Biochemist: The target is the Rhodospirillum rubrum protein annotated "transcription activator, effector binding".

Target sequence: MPALDVRPLPAMIFASLRHIGPYGEAGETFRKITDWAVSEGVMTPETQILGLSYDDPKTTPAEILRYDACVTLKTPVALPPGMQLMALPACSWVMMTHKGPYETMGETFTKLYAALAEHPTLVPIATGAIEIYVNDPATTAPADLITELGVAVLEGADGF

Starting nanobody, numbered sequentially along the chain: QVQLQESGGGLEQPGGSLRLSCATSGVLSSFHNVGWYRQAPGKQRELVATFIQSSFAFYADFVEGRFTISRDNAKNTVYLQMNGLRPEDTAVYYCHAQRTDEWTYDTEDYWGQGTQVTVSS

Predicted structure:
Amino acid sequence: MPALDVRPLPAMIFASLRHIGPYGEAGETFRKITDWAVSEGVMTPETQILGLSYDDPKTTPAEILRYDACVTLKTPVALPPGMQLMALPACSWVMMTHKGPYETMGETFTKLYAALAEHPTLVPIATGAIEIYVNDPATTAPADLITELGVAVLEGADGF
Amino acid sequence: QVQLQESGGGLEQPGGSLRLSCATSGVLSSFHNVGWYRQAPGKQRELVATFIQSSFAFYADFVEGRFTISRDNAKNTVYLQMNGLRPEDTAVYYCHAQRTDEWTYDTEDYWGQGTQVTVSS
């Protein structure tokens, strides 16, 4: 098993739209928030498009799965109704790169959680799992899609 | 119906200070987000400072450490202390509060009437 990629990430501020239902059906929610971000002029080269998933689809009925489609913000404007301003605090994340179709991300998450479960000191934080969409599905073949997956963690001795 | 009432705006010199207050008719901790936006003529309404998720304070980059958001939960009041004022801070300042349904994130947004801050050139 290769060493886990553990990264400190700074606090993130983002605009968020919630999707309730199967995670694979979040595409329209991403379209809505990215269209808003473009129309408002808040997209920059540093902007990240990300998802937060809060429920295990193996144990939670598909119709109540919670997912947030998010756009990171540097200088937020007033958000339209239905869009929430959210934050994640600065902390450490275990990251694993997923290369391939979005439909197979579950396999990469399984590897990430298995490796984390074997780690002697890292403990996951219940903040949702992150999916950072690196390249554009409109211009990238499914086999070449890159998504960075992550779970927030605390070091056992570092939690102060 | 939640009502927000701003006060504390006015005319100030460059480098001066003002303290804005926003009294809320609801319980302050019931809002997921509460804070301050501003709008100068011909510009979009932009975030100045806000409490996010009831506890995390965020400041726009242009604040540059000059403003401090604070709150008094017993008085259901949010404050913006504005120091080092510049002519470009001239705007109407709005109190904003957001309540969110915990499942769907459907939002209810409440805005005050605004208070004018004018910094002379």
């Amino acid at each position: 098993m290769p060493a886990l990629d553990v990264r400190p990430l700074p606090a993130m501020i983002f605009a968020s739209l919630r999707h309730i239902g199967p995670y694979g059906e979040a595409g329209e929610t991403f379209r809505k928030i990215t269209d808003w971000a473009v129309s408002e002029g808040v997209m920059t080269p540093e902007t990240q498009i990300l998802g937060l998933s809060y429920d295990d689809p193996k144990t939670t009925p598909a119709e109540i799965l919670r997912y947030d489609a998010c756009v990171t913000l540097k200088t937020p404007v007033a958000l339209p109704p239905g869009m929430q301003l959210m934050a994640l605090p600065a902390c450490s994340w275990v990251m694993m790169t997923h290369k391939g179709p979005y439909e197979t991300m579950g396999e990469t998450f399984t590897k990430l959680y298995a490796a984390l479960a074997e780690h002697p000191t890292l403990v996951p934080i219940a903040t949702g799992a992150i999916e950072i969409y690196v390249n554009d599905p409109a211009t990238t073949a499914p086999a070449d899609l890159i998504t960075e997956l992550g779970v927030a963690v605390l070091e056992g001795a570092d939690g102060f | 119906q939640v009502q927000l009432q701003e006060s504390g705006g006015g005319l100030e010199q460059p480098g001066g200070s003002l303290r804005l207050s926003c009294a809320t008719s609801g319980v302050l901790s019931s809002f997921h987000n509460v804070g301050w936006y501003r709008q100068a003529p011909g510009k979009q309404r932009e975030l100045v400072a806000t409490f996010i998720q009831s506890s995390f304070a965020f400041y726009a980059d242009f604040v540059e450490g000059r403003f401090t958001i604070s709150r008094d939960n017993a008085k259901n009041t949010v404050y913006l202390q504005m120091n080092g004022l510049r002519p470009e801070d001239t705007a109407v300042y709005y109190c904003h509060a957001q309540r969110t349904d915990e499942w769907t994130y459907d939002t209810e947004d409440y805005w005050g009437q605004g208070t004018q801050v004018t910094v002379s050139s």

Structural biologist: The structures and the effects of substitutions on the interface are all computed, not measured.

Biochemist: What does p.Asn33Ser/p.Gln98Glu/p.Thr100Ser/p.Trp103Asp do to the binder?

Structural biologist: Predicted affinity decreases sharply. In the starting design, our template, CDR1 Asn33 and CDR3 Gln98 hydrogen-bond to the target backbone at Leu85 and Met83, while Thr100 and Trp103 only graze the target. Disturbing those bonds may be costly, but the variant cannot be placed reliably, so its contacts are unknown.

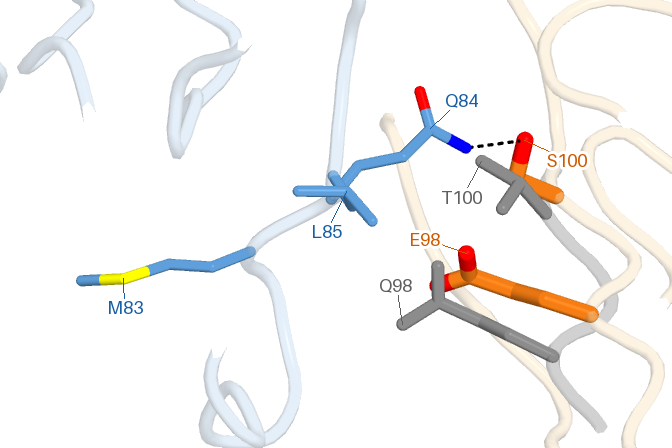
Substitutions p.Gln98Glu/p.Thr100Ser near target Met83, Gln84 and Leu85, with old side chains gray, new ones orange and target residues blue. These views use one predicted model apiece and draw its polar contacts as dashes; some don't hold up in repeat predictions, and the text doesn't count them.

Biochemist: And p.His32Phe/p.Phe58Trp/p.Tyr105Phe/p.Thr107Arg?

Structural biologist: It is predicted to destabilize the complex greatly. In the template's CDR3, Tyr105 hydrogen-bonds to target Arg18, and Thr107 to the backbone of target Gly82. Both hydroxyls disappear, and CDR1 and CDR2 gain bulk. With no dependable model, these possible causes stay unresolved.

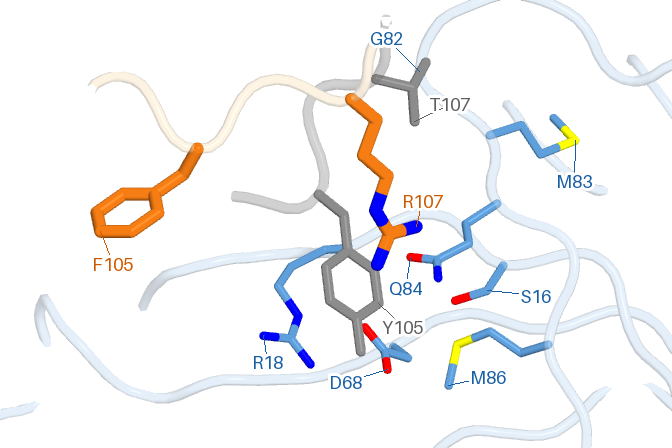
Substitutions p.Tyr105Phe/p.Thr107Arg overlaid on the template pose, near target Arg18 and Gly82.

Biochemist: What about p.Phe56Leu/p.Gln98Thr/p.Trp103Phe/p.Tyr105Ile?

Structural biologist: Predicted affinity is lower, and the pose is uncertain. Binder Ile105 cannot reproduce tyrosine's hydrogen bond to target Arg18, and Thr98 may be too short to reach target Met83. CDR2 also loses the ring that rests on target Ala87.

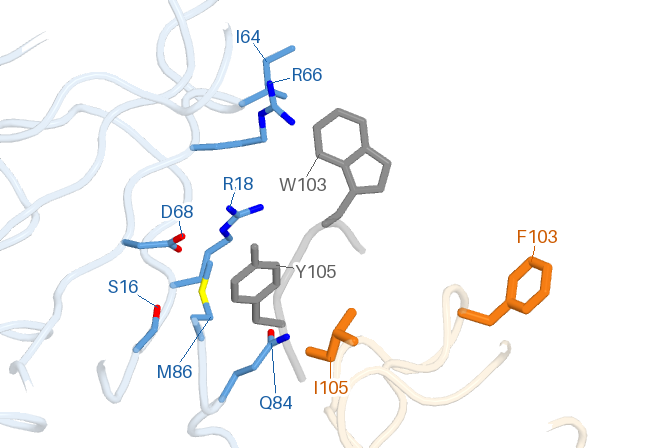
Substitutions p.Trp103Phe/p.Tyr105Ile overlaid on the template pose, near target Arg18, Ile64 and Arg66.

Biochemist: How does p.His32Pro/p.Phe58Tyr/p.Thr104Leu/p.Tyr105Asn fare?

Structural biologist: Predicted affinity is essentially unchanged, so the template stays. Binder Tyr58 covers target Ile13 and Pro76 as phenylalanine does. Asn105 still touches target Arg18 but loses the hydrogen bond, Leu104 newly brushes target Arg18 and Ile20, and Pro32 makes no lasting contact. Elsewhere, binder Glu102 gains a salt bridge to target Arg66, while framework Gln44 and Arg45 lose hydrogen bonds to target Glu40 and Ala78. Gains and losses may cancel.

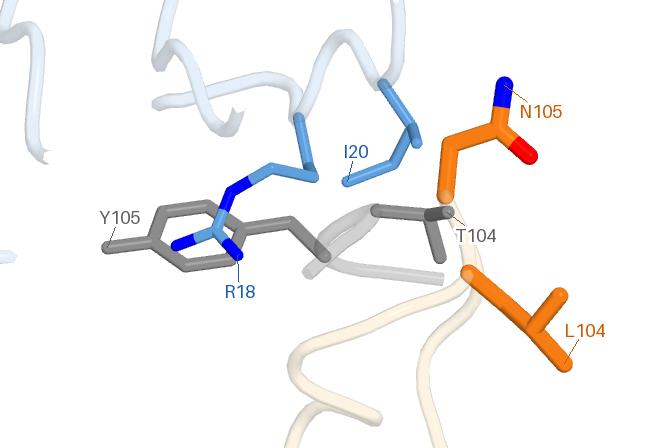
Substitutions p.Thr104Leu/p.Tyr105Asn near target Arg18 and Ile20, with the template overlaid on the variant's pose.

Biochemist: And p.Phe58Asp/p.Thr100Ile?

Structural biologist: This is expected to reduce affinity substantially. CDR2 Phe58 lies against target Ile13 and Pro76, a nonpolar patch that probably suits a carboxylate poorly. No reliable pose emerges, though, and replacing binder Thr100, which skims target Gln84, could contribute.

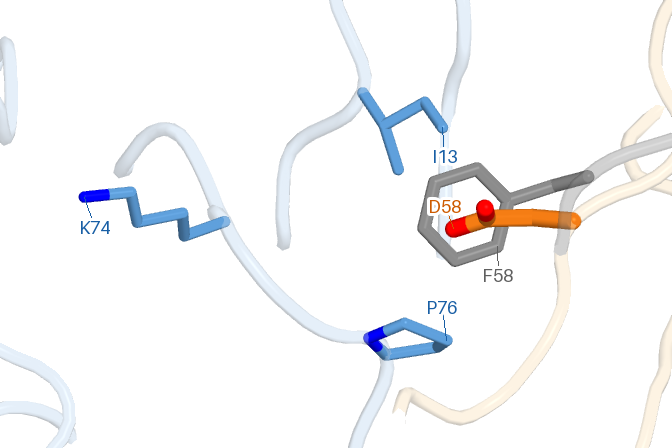
Substitution p.Phe58Asp near target Ile13, Lys74 and Pro76.

Biochemist: What happens with p.Glu102Asp/p.Tyr105Asp?

Structural biologist: Predicted affinity increases greatly, and this variant becomes the template. In CDR3, Glu102 has no steady partner, whereas Asp102 hydrogen-bonds through its backbone to target Arg18. Asp105 gives up tyrosine's hydrogen bond but stays against that arginine. Short acidic side chains plausibly suit its positive charge, although neither substitution can be credited alone.

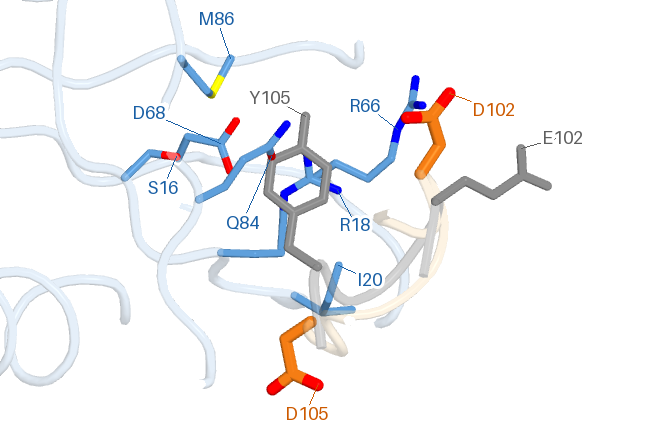
Substitutions p.Glu102Asp/p.Tyr105Asp near target Arg18, Ile20 and Arg66.

Biochemist: From there, what does p.Asp101Tyr/p.Asp102Tyr do?

Structural biologist: Predicted affinity is far lower. Binder Asp101 lightly contacts target Arg18, beside the bond from Asp102. Two tyrosines remove negative charge and add bulk, which might reshape CDR3, but their placement is unresolved.

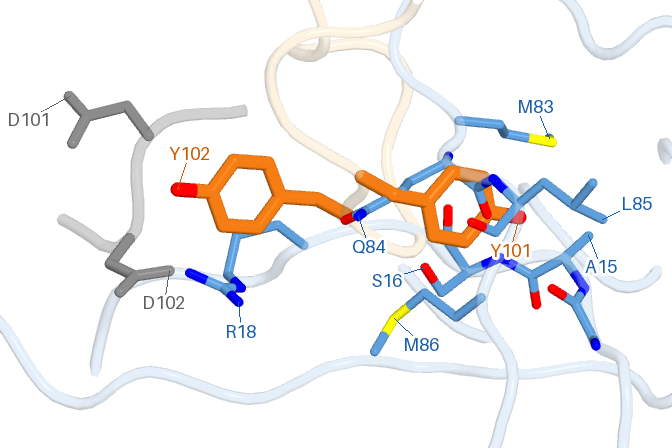
Substitutions p.Asp101Tyr/p.Asp102Tyr overlaid on the template pose, near target Ser16, Arg18 and Gln84.

Biochemist: And p.Gln53Asn/p.Ser54Gly/p.Phe56Leu/p.Trp103Phe?

Structural biologist: It is predicted to stabilize the complex, and all four substitutions join the template. In CDR2, Asn53 preserves glutamine's hydrogen bond to the backbone of target Ala87, Leu56 loses phenylalanine's contact there, and position 54 has no steady partner either way. In CDR3, Phe103 lies against target Arg66, as tryptophan does in the preceding template. These contacts do not explain the gain.

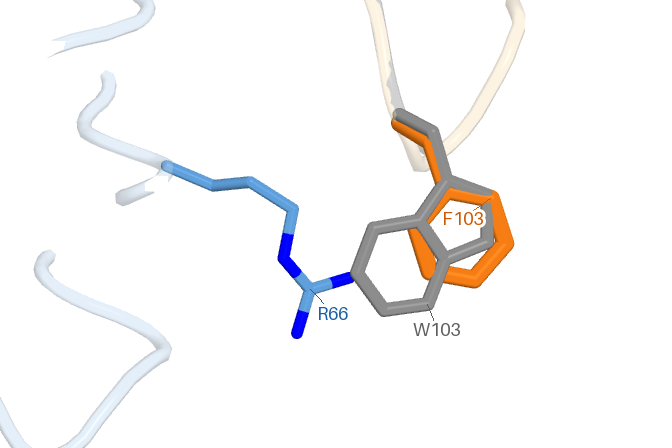
Substitution p.Trp103Phe beside target Arg66.

Biochemist: How about p.Asn53Asp/p.Phe58Ile/p.Phe103Asp/p.Thr104His?

Structural biologist: Predicted affinity decreases steeply. The binder loses the rings facing target Ile13, Pro76 and Arg66, and Asp53 lacks an amide to donate a hydrogen bond to target Ala87. Any of these could matter; there is no trustworthy pose to consult.

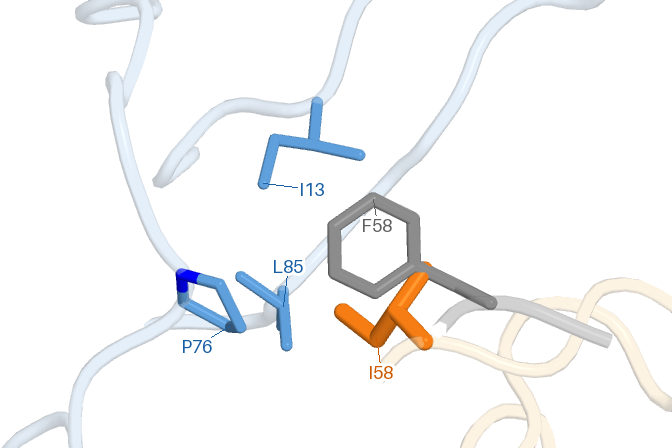
Substitution p.Phe58Ile near target Ile13, Pro76 and Leu85.

Biochemist: And p.Phe103Asp/p.Thr104Asp?

Structural biologist: The pair is expected to reduce affinity strongly. In the template, Phe103 rests on target Arg66, and Thr104 grazes target Arg18 and Ile20. The new contacts are uncertain, but nearby arginines apparently do not make acids welcome throughout CDR3. A ring against Arg66 may be worth more than added charge.

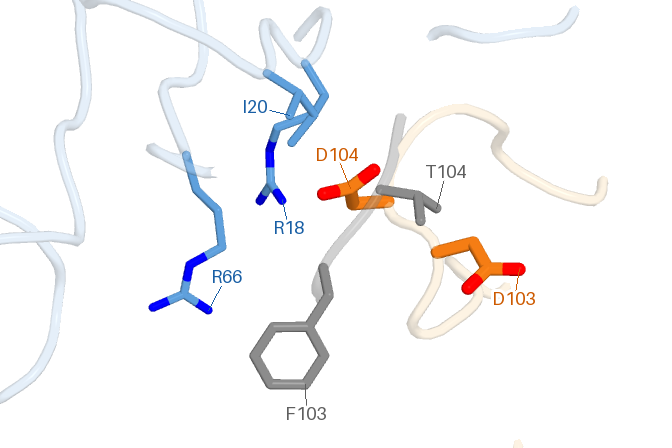
Substitutions p.Phe103Asp/p.Thr104Asp overlaid on the template pose, near target Arg18, Ile20 and Arg66.

Biochemist: What comes of p.Ile52His/p.Asp101Thr/p.Phe103Leu/p.Asp105Phe?

Structural biologist: Predicted affinity is much lower, with no clear binding mode. CDR2 Ile52 nestles among target Ile13, Leu85, Met86 and Ala87, where the more polar histidine may fit poorly. CDR3 also loses its ring and two acids near target Arg18.

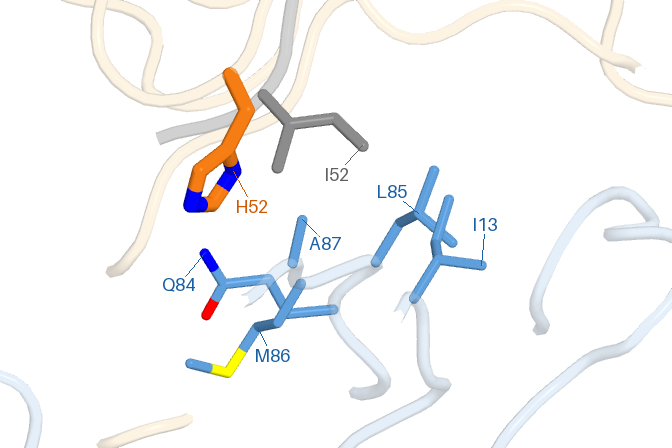
Substitution p.Ile52His overlaid on the template pose, near target Ile13, Leu85, Met86 and Ala87.

Biochemist: And p.Asp105Tyr/p.Thr107Ser?

Structural biologist: That is predicted to destabilize the complex markedly. Restoring binder Tyr105 removes a charge beside target Arg18. Ser107 keeps a hydroxyl but lacks threonine's methyl, which may help seat it against target Gly82. Both explanations are tentative, since the variant's position is unclear.

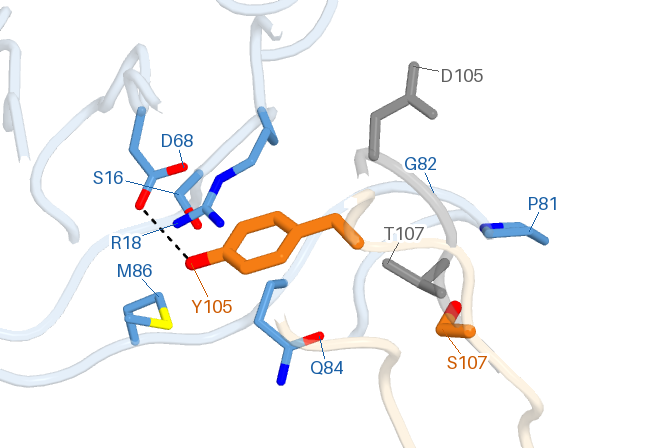
Substitutions p.Asp105Tyr/p.Thr107Ser near target Arg18, Pro81 and Gly82.

Biochemist: What about p.Ile52Leu/p.Asn53Ser/p.Phe103Leu/p.Asp109Asn?

Structural biologist: Predicted affinity decreases greatly. Template Ile52 and Asn53 meet the target strand around Ala87, Phe103 meets target Arg66, and Asp109 brushes target Pro81 and Gly82. The changes are fairly mild chemically, so shape and reach may matter, though no firm model shows how.

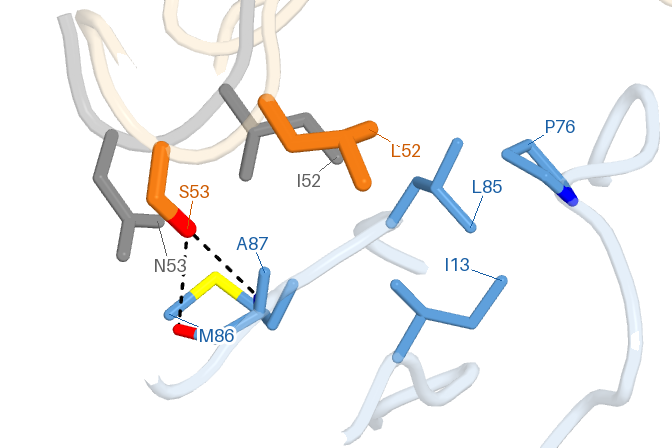
Substitutions p.Ile52Leu/p.Asn53Ser near target Ile13, Leu85 and Ala87.

Biochemist: And p.Asn33Ile/p.Asp102Glu/p.Phe103Tyr/p.Thr107Ser?

Structural biologist: It is expected to reduce affinity sharply, and its pose is unsettled. The binder's Ile33 side chain cannot replace asparagine's hydrogen bond to target Leu85. The subtler CDR3 substitutions alter residues contacting target Arg18, Arg66 and Gly82, so the cost may be shared.

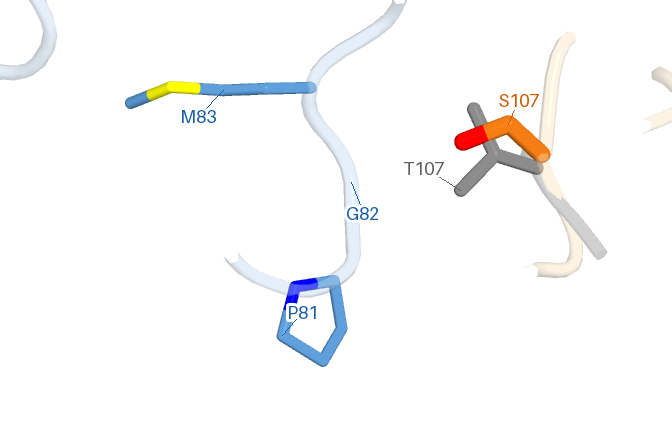
Substitution p.Thr107Ser overlaid on the template pose, near target Pro81, Gly82 and Met83.

Biochemist: How does p.Asn33Val/p.Asn53Ile/p.Thr100Val/p.Phe103Glu compare?

Structural biologist: Predicted affinity is far lower than the template's. Both binder asparagines hydrogen-bond to the target backbone, which nonpolar side chains cannot do. Thr100, against target Gln84 in this template, and the Phe103 ring also go. The lost bonds are a plausible cause, but the new arrangement is unknown.

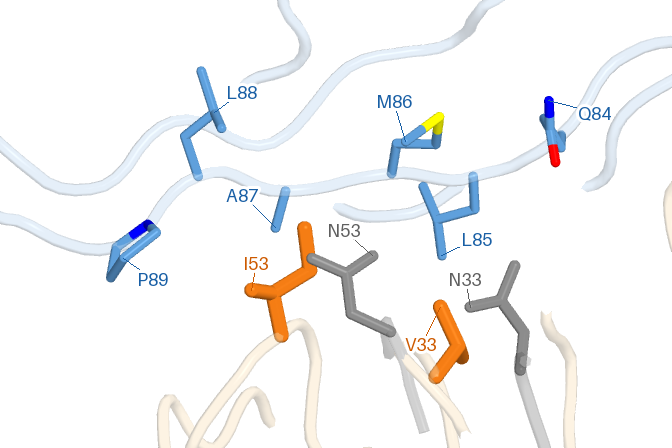
Substitutions p.Asn33Val/p.Asn53Ile near target Leu85, Met86 and Ala87.

Biochemist: And p.Asp102Arg/p.Thr104Trp?

Structural biologist: This variant is predicted to destabilize the complex severely. Binder Arg102 may repel target Arg18, the partner of Asp102, and tryptophan could crowd the spot where Thr104 skims target Arg18 and Ile20. The modelled placement is too uncertain to check either idea.

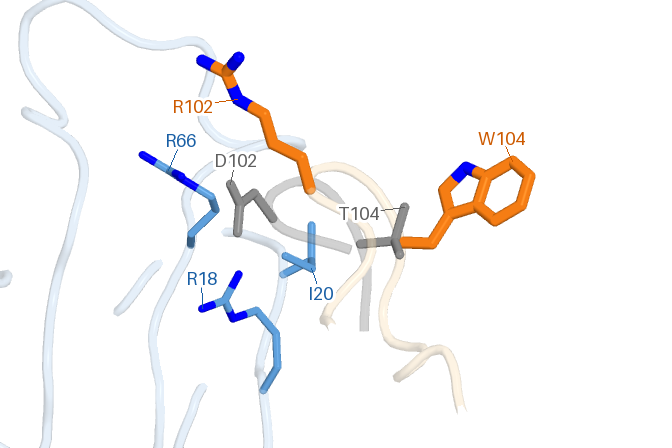
Substitutions p.Asp102Arg/p.Thr104Trp near target Arg18, Ile20 and Arg66.

Biochemist: Which design is best overall?

Structural biologist: The one carrying p.Gln53Asn/p.Ser54Gly/p.Phe56Leu/p.Glu102Asp/p.Trp103Phe/p.Tyr105Asp. Its predicted affinity is far higher than the starting design's, and its interface is modelled with moderate confidence.

Its sequence: QVQLQESGGGLEQPGGSLRLSCATSGVLSSFHNVGWYRQAPGKQRELVATFINGSLAFYADFVEGRFTISRDNAKNTVYLQMNGLRPEDTAVYYCHAQRTDDFTDDTEDYWGQGTQVTVSS

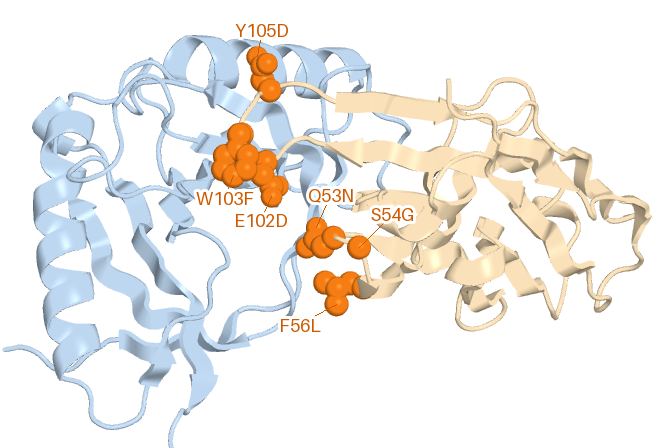
The final complex, with the target pale blue, the binder pale orange and side chains that differ from the start as orange spheres.

Biochemist: So what does this target want from a binder?

Structural biologist: The predictions favor polar side chains that reach the target backbone between Gly82 and Ala87: binder Asn33, Asn53, Gln98 and Thr107. They favor nonpolar Ile52 and an aromatic residue at 58 over the patch around target Ile13. In CDR3, they prefer aspartates at 102 and 105 near target Arg18, and a ring at 103 against target Arg66. Framework Tyr37, Arg45, Leu47 and Trp111 hold the target loop at Pro76 and Ala78, and Gln44 bonds to target Glu40, though no variant changes them.

Designs fare poorly with nonpolar residues replacing those asparagines, acids at binder 58 or 103, bulky or positive residues at 102, or serine at 107. Every variant combines substitutions, so each single-position preference remains an inference.